A binder to this site has to cover exposed aromatic rings while satisfying the acidic side chains and backbone groups around them. The target is a cyclophilin-like fold protein from Actinomycetes, possibly one domain of a larger chain. All structures and binding changes here come from computation rather than measurement.

The target sequence is MTDTRRRTIAGVSASMLLLASCSSASEDVGGQSPTTSADAPSSTSDASTVVGTVVRFRNDRQTVDVVMDNNTAATADLVAMLPLTLTIDDFASSEKVAYLPRELNHAGTPGSDPDNGDFVYYVPWGNLVFYYDATGIEFSEDTLHLGTFDATAEQLARLEGGIVTAEVAT

The starting minibinder, of 86 residues, is NEVITLEQGPYTAEAEEEDDNGSEMISLKLTGTPAASLSLSEAREIAEEFAREYIEIMGLDPDEVMAKAKSKIRRDGDSLKLWIKV

Here is the predicted structure of the unmutated complex.
């Protein structure tokens, strides 16, 4: 019996059974803390908000407006970089991507599970994403939600093939 | 681009080099009926083992390359695709 094992690698035996549950050590119980959670319902500072800012991506064939919908470090830094010139290309027949000239400051920005119409920053590769088919992906700490847009894959495709400007729209 | 087909256990992967905006990338497509039942987390682990094998075939050290690799994974129908920027 000849063993023609061509390079079979038996499965990875990395069994890490970590309890993904977290509980950072919080002692529970009881102690119902009354309501001192300080409530400071949040001092939201309007002076630094970028929520509602419209970022317009356009070339000579198409305009796509993105509405920023949160006030995280990543959205603020993106707006602070504008205006930009970019190229937009398709990736994986599911998203359009544009690489930024530098990494965004994204401290404290949470991850997301994108949906169609979401505009995202992908940290590991340093690019913006317009999702038009998000069915094949899941939550990731690396996909930072920035805002939303209303455009079809065909409209997004008209931004490919040349220079696109990105700027705050009034 | 030359596509290389690799087999590990019940899984088959097609591996190749791709170019993304001037950056060199390895792409792997994990196919076959067993792949369709994997979660993305499971698929990433399996595809990274294929990536190590491909890197060895390229004559490079898989531990060094994979320590710096940044990957993106996505389900595509019954297959799973992983891209690794090197």
């Amino acid at each position: 019996m000849t063993d023609t094992r061509r390079r079979t690698i038996a499965g990875v035996s990395a069994s890490m059974l970590l309890l993904a549950s977290c509980s950072s050590a919080s002692e529970d119980v009881g102690g119902q803390s009354p309501t001192t959670s300080a409530d400071a319902p949040s001092s939201t500072s309007d002076a630094s908000t970028v929520v509602g800012t419209v970022v317009r991506f356009r070339n000579d064939r198409q305009t796509v407006d993105v509405v920023m919908d949160n006030n995280t470090a990543a959205t603020a830094d993106l707006v602070a970089m504008l205006p930009l010139t970019l190229t937009i290309d398709d990736f994986a027949s599911s998203e359009k991507v544009a690489y930024l000239p530098r990494e965004l400051n994204h401290a404290g920005t949470p991850g997301s599970d994108p949906d169609n119409g979401d505009f995202v920053y992908y940290v590991p590769w340093g690019n913006l994403v317009f999702y038009y088919d998000a069915t094949g992906i899941e939550f990731s700490e690396d996909t930072l939600h920035l805002g939303t847009f209303d455009a079809t894959a065909e409209q997004l495709a008209r931004l490919e093939g040349g220079i696109v400007t990105a700027e705050v729209a009034t | 681009n030359e596509v290389i087909t690799l087999e590990q256990g019940p899984y088959t992967a097609e591996a190749e080099e791709e170019d993304d905006n001037g950056s060199e990338m390895i792409s792997l497509k994990l196919t076959g009926t067993p792949a369709a039942s994997l979660s993305l987390s499971e698929a990433r682990e399996i595809a990274e083992e294929f990536a190590r094998e491909y890197i060895e075939i390229m004559g490079l050290d898989p531990d060094e390359v994979m320590a710096k690799a940044k990957s993106k994974i996505r389900r595509d129908g019954d297959s799973l695709k992983l891209w690794i920027k090197v």

Initially, binder Met25, Lys72 and Trp83 gather around target Phe91 and Trp125, while binder Leu40, Arg74 and Arg75 meet the target loop from Gly136 to Glu138. This design is our reference until a mutant outranks it.

Leu40Tyr/Lys72Trp seems to diminish predicted affinity sharply, and is dropped. Binder Leu40 lies against target Ile137 and Glu138, while binder Lys72 runs along target Phe91, Tyr122 and Trp125 and forms a salt bridge with Glu95. The mutant cannot be placed reliably, so added bulk and lost charge are only possible causes.

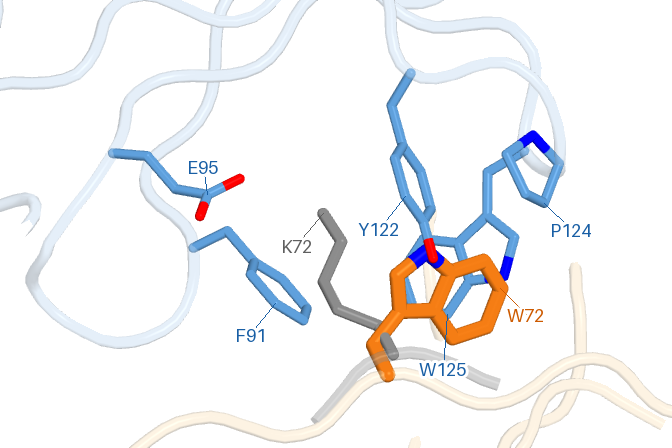
Lys72Trp, laid onto the earlier pose near target Phe91, Glu95 and Trp125, with the old side chain gray, the new orange and target residues blue. Only one of the repeated predictions is pictured each time, with dashes for its possible hydrogen bonds; the text follows the consensus of the predictions, so the two can differ.

If we introduce Thr5Val/Asp20Phe, we see tighter predicted binding, and this becomes the reference. Binder Asp20 hydrogen-bonded to target Tyr99; the phenylalanine instead rests against target Asp89, Asp90, Phe91 and Val97, plausibly suiting that partly acidic, partly greasy patch better. As the pose shifts, binder position 5, previously unengaged, pairs its backbone with target Arg7 and Ile9. Binder Lys70 also trades a backbone bond to target Trp125 for a salt bridge with Asp142. Either replacement could be responsible.

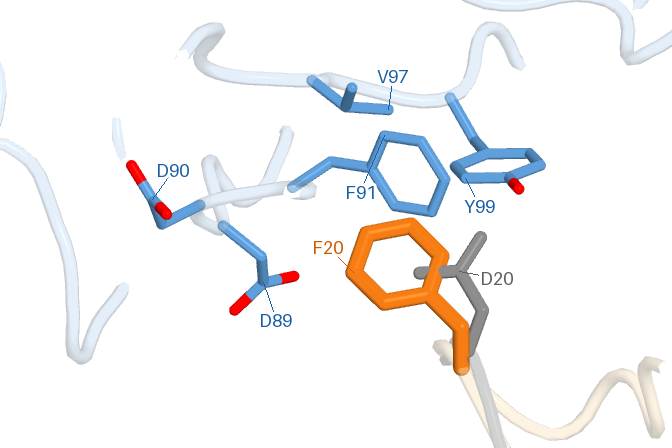
Asp20Phe near target Asp89, Phe91 and Val97, with the old binder laid onto the new pose.

A quick pass on Ile4Leu/Lys72Val suggests it badly hurts modelled binding. Binder Ile4 touches target Ile9 beside the new strand pairing, and leucine favors strands less. Valine at binder position 72 lacks the reach and charge to engage target Glu95. With no trustworthy pose, both explanations remain inferences.

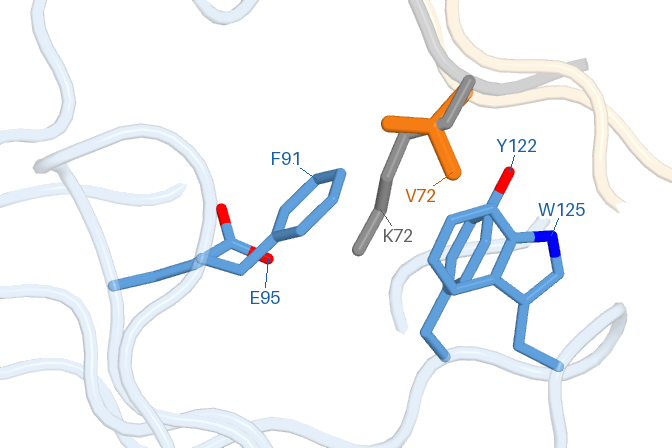
Lys72Val near target Phe91, Glu95, Tyr122 and Trp125.

Arg74His seems to diminish computed affinity. The histidine keeps contact with target Ser94 and Ile137, but the salt bridge to target Glu95 becomes a hydrogen bond, and the bond to the target's Asp133 backbone disappears. Arginine's length and charge probably suit this acidic corner better.

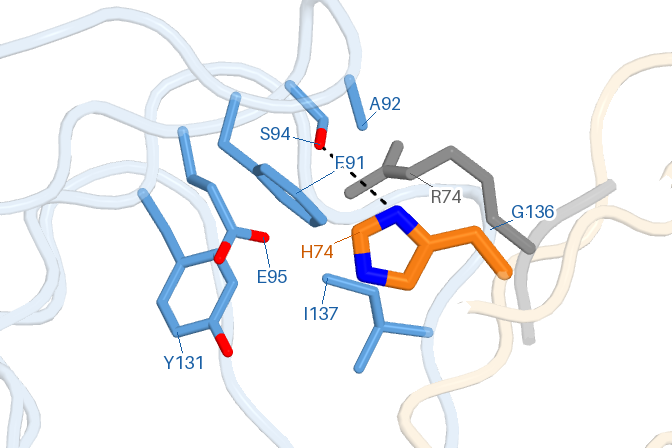
Arg74His near target Ser94, Glu95 and Ile137.

With Gln8Ile/Lys72Tyr, we see steady predicted binding, and the reference stays. Binder position 8 makes no lasting contact either way. The tyrosine keeps lysine's aromatic neighbors, adds target Ile137 and hydrogen-bonds to target Glu95 and Tyr131, which may compensate for the lost salt bridge.

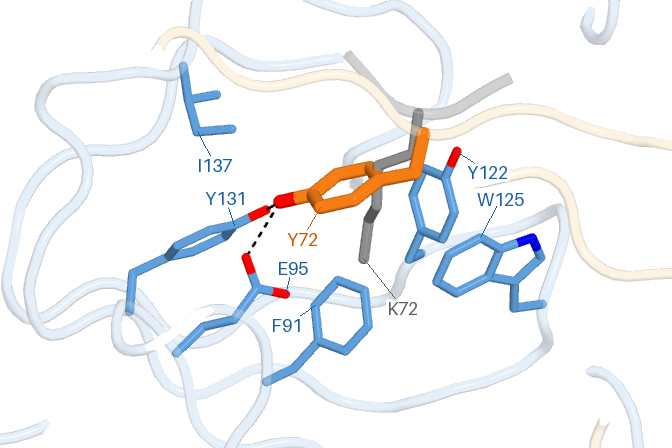
Lys72Tyr among target Phe91, Glu95, Trp125 and Tyr131.

A quick look at Lys70Arg/Trp83Lys predicts severe harm to binding. In the reference, binder Lys70 meets target Pro124 and Asp142, and binder Trp83 covers target Phe91, Ala92 and Trp125. Stripping the indole from that nonpolar patch seems the likelier cause, but the replacements come together and yield no dependable pose.

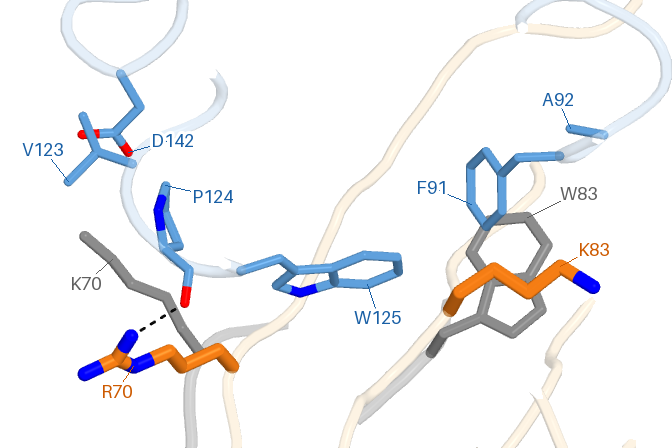
Lys70Arg/Trp83Lys near target Phe91, Pro124, Trp125 and Asp142.

Gln8Arg seems to enhance predicted affinity, and joins the reference. Where glutamine had no stable partner, arginine hydrogen-bonds to the backbone of target Ser13 and lies against target Met16. Its long stem and polar tip apparently provide packing and bonding together.

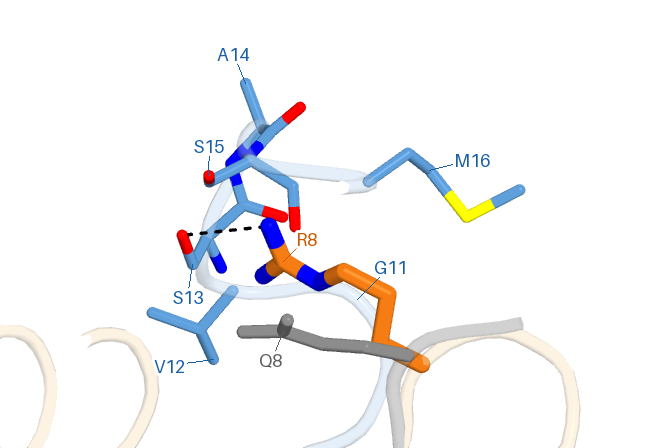
Gln8Arg beside target Ser13 and Met16.

If we introduce Leu40His/Glu53Lys, we can expect looser binding. The histidine keeps target Glu138 but loses Ile137, a natural hydrophobic partner for leucine. Binder position 53 has no settled contact before or after, though its charge reversal could matter. A new salt bridge from binder Arg74 to target Asp133 evidently does not compensate.

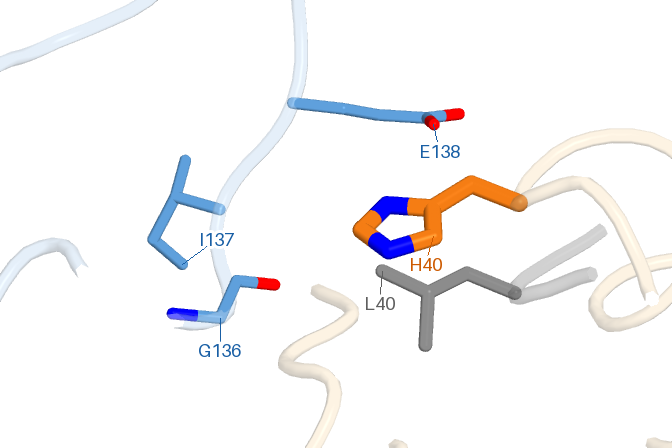
Leu40His beside target Gly136, Ile137 and Glu138.

A quick pass on Glu45Arg/Lys85Leu suggests it hurts computed binding. Binder position 45 stays out of contact, and the leucine touches target Trp125 as lysine did. The cost may be indirect, since the pose moves and binder Phe20 loses target Asp89 and Asp90.

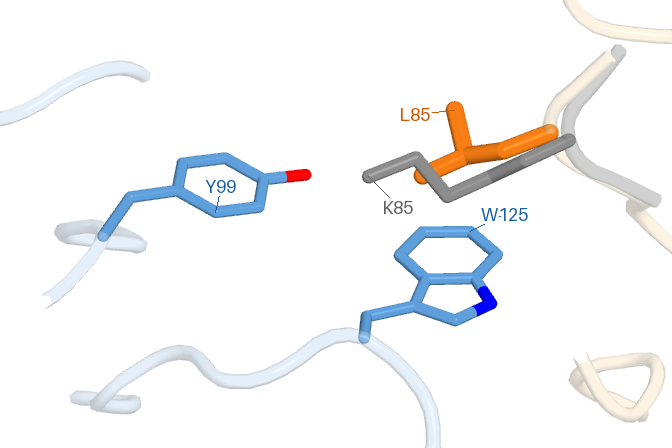
Lys85Leu near target Tyr99 and Trp125, with the old binder laid onto the new pose.

Arg8Ile seems to diminish modelled affinity greatly. Isoleucine only grazes target Gly11, giving up both Ser13 and Met16, and binder Lys70 loses its salt bridge to target Asp142. This branched side chain is probably too short, and it cannot donate a hydrogen bond.

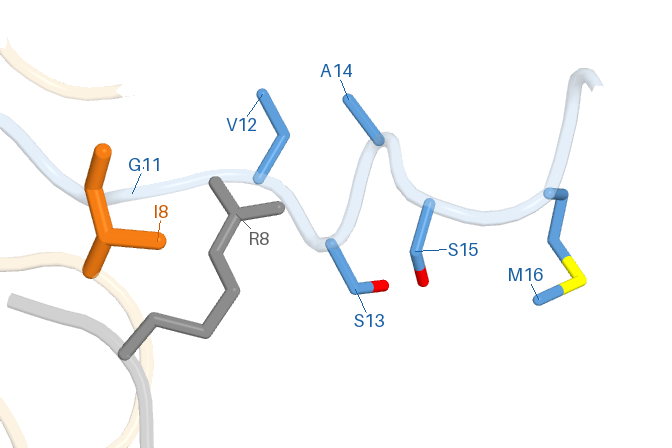
Arg8Ile near target Gly11, Ser13 and Met16.

With Arg8Leu, we see much looser predicted binding. Leucine holds neither target Ser13 nor Met16 and finds no lasting substitute, so moving the branch point apparently does not replace arginine's reach.

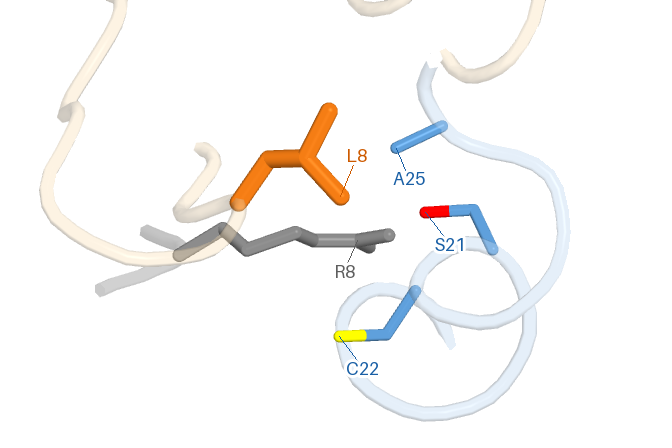
Arg8Leu with target Ser21, Cys22 and Ala25, the old binder laid onto the new pose.

A quick look at Arg8Phe predicts that it hurts binding, though less than the aliphatic replacements. The ring reaches target Met16 and Leu17 but cannot bond to the Ser13 backbone. Packing seems to recover part of what arginine offers, and Arg8 stays in the reference.

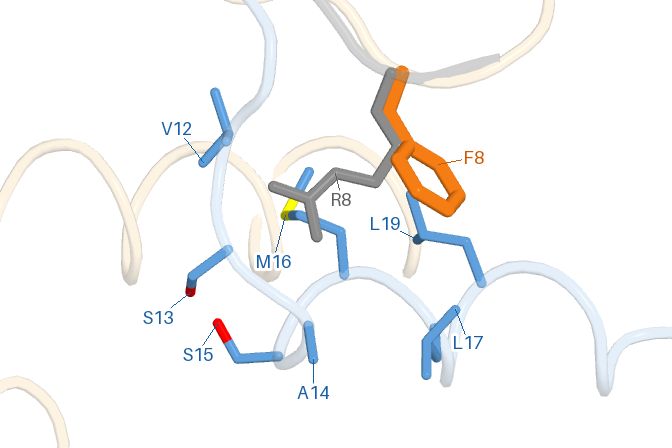
Arg8Phe near target Ser13, Met16 and Leu17.

Leu40Pro/Glu42Met seems to diminish predicted affinity sharply. Proline loses target Ile137, only brushes Glu138 and may disturb the binder helix it occupies. Binder position 42 remains unengaged, while in the shifted pose binder Lys70 parts from target Asp142.

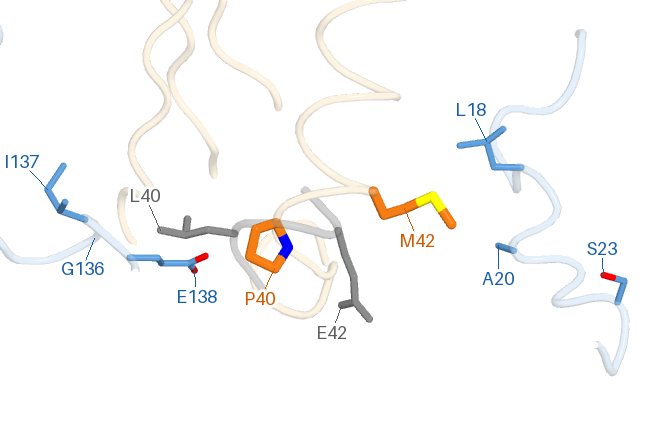
Leu40Pro/Glu42Met with target Leu18, Ile137 and Glu138.

If we introduce Glu45Ile/Arg74Pro, we can expect far looser binding. Binder position 45 again has no steady partner, but proline abandons arginine's contacts with target Ser94, Glu95, Asp133 and Gly136. Lacking an amide hydrogen, it may also distort the binder strand. The pose rearranges, and new bonds elsewhere do not make up the loss.

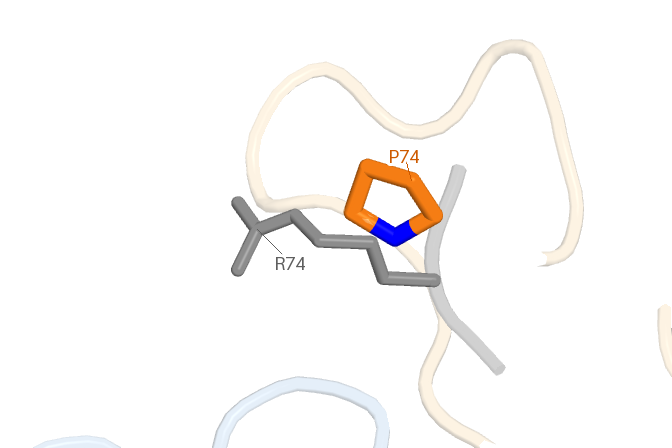
Arg74Pro, with the old binder laid onto the new pose and no target residue near enough to draw.

A quick pass on Asn21Pro/Thr31Ser suggests it helps predicted binding, and both are carried forward. In a binder loop, proline still touches target Asp89 but gives up asparagine's hydrogen bond to it and contact with target Tyr99. Binder position 31 stays off the interface. The contacts do not explain the gain, though proline might stiffen the loop beside binder Phe20.

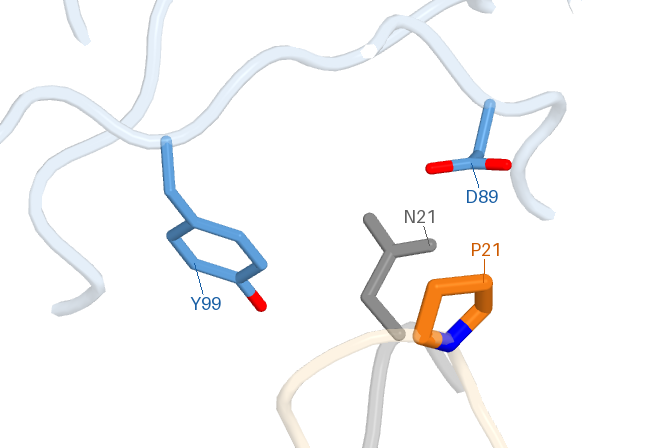
Asn21Pro beside target Asp89 and Tyr99.

Asn1Asp/Glu53Asp seems to diminish computed affinity greatly. Binder position 1 loses its backbone pairing with target Arg5, binder position 53 loses a faint touch on target Gly11 and Val12, and binder Val5 slips off target Thr8. The paired strands may be fraying, though neither replacement is tested alone.

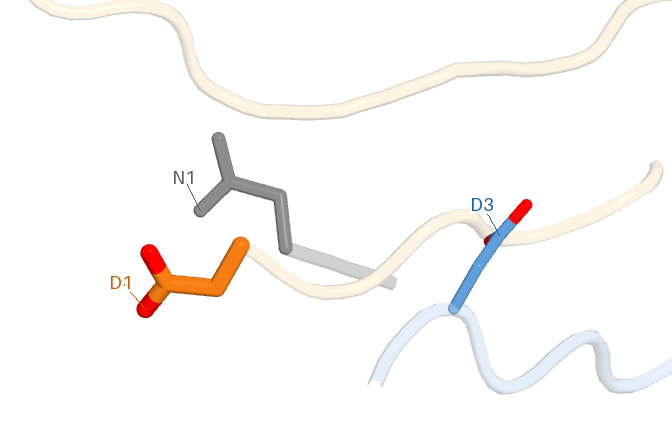
Asn1Asp near target Asp3.

The best design overall carries Thr5Val/Gln8Arg/Asp20Phe/Asn21Pro/Thr31Ser. It is predicted to bind far better than the start, with a confidently modelled interface.

Its sequence is NEVIVLERGPYTAEAEEEDFPGSEMISLKLSGTPAASLSLSEAREIAEEFAREYIEIMGLDPDEVMAKAKSKIRRDGDSLKLWIKV

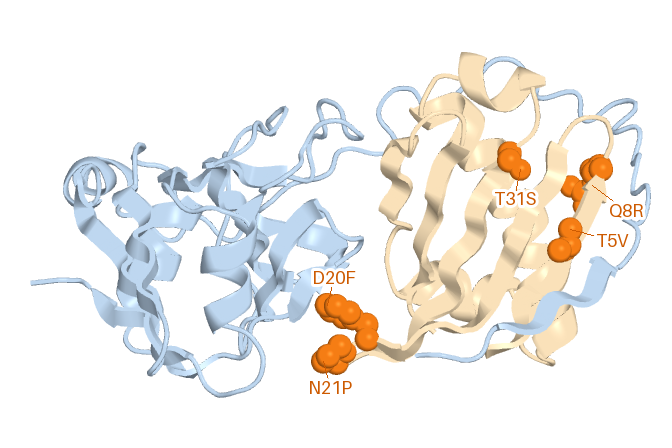
The final complex, with the target pale blue, the binder pale orange and side chains that differ from the start as orange spheres.

The predictions favor a binder that covers target Phe91 and Trp125 with large nonpolar side chains, here Phe20, Met25 and Trp83, and pairs its first strand with target Arg5, Arg7 and Ile9. Binder position 72 appears to need both packing and a polar tip for target Glu95, as lysine or tyrosine provides. Arginine is favored at binder position 74, and leucine at 40 against target Ile137. Arginine is also the best residue tried at binder position 8, although its contacts do not persist in the final model.

The predictions argue against aliphatic residues at binder position 8 and histidine at 74. Less certainly, because the replacements came in pairs, they also disfavor proline at 40 or 74, valine or tryptophan at 72, lysine at 83, and changes that loosen the binder's first strand from the target.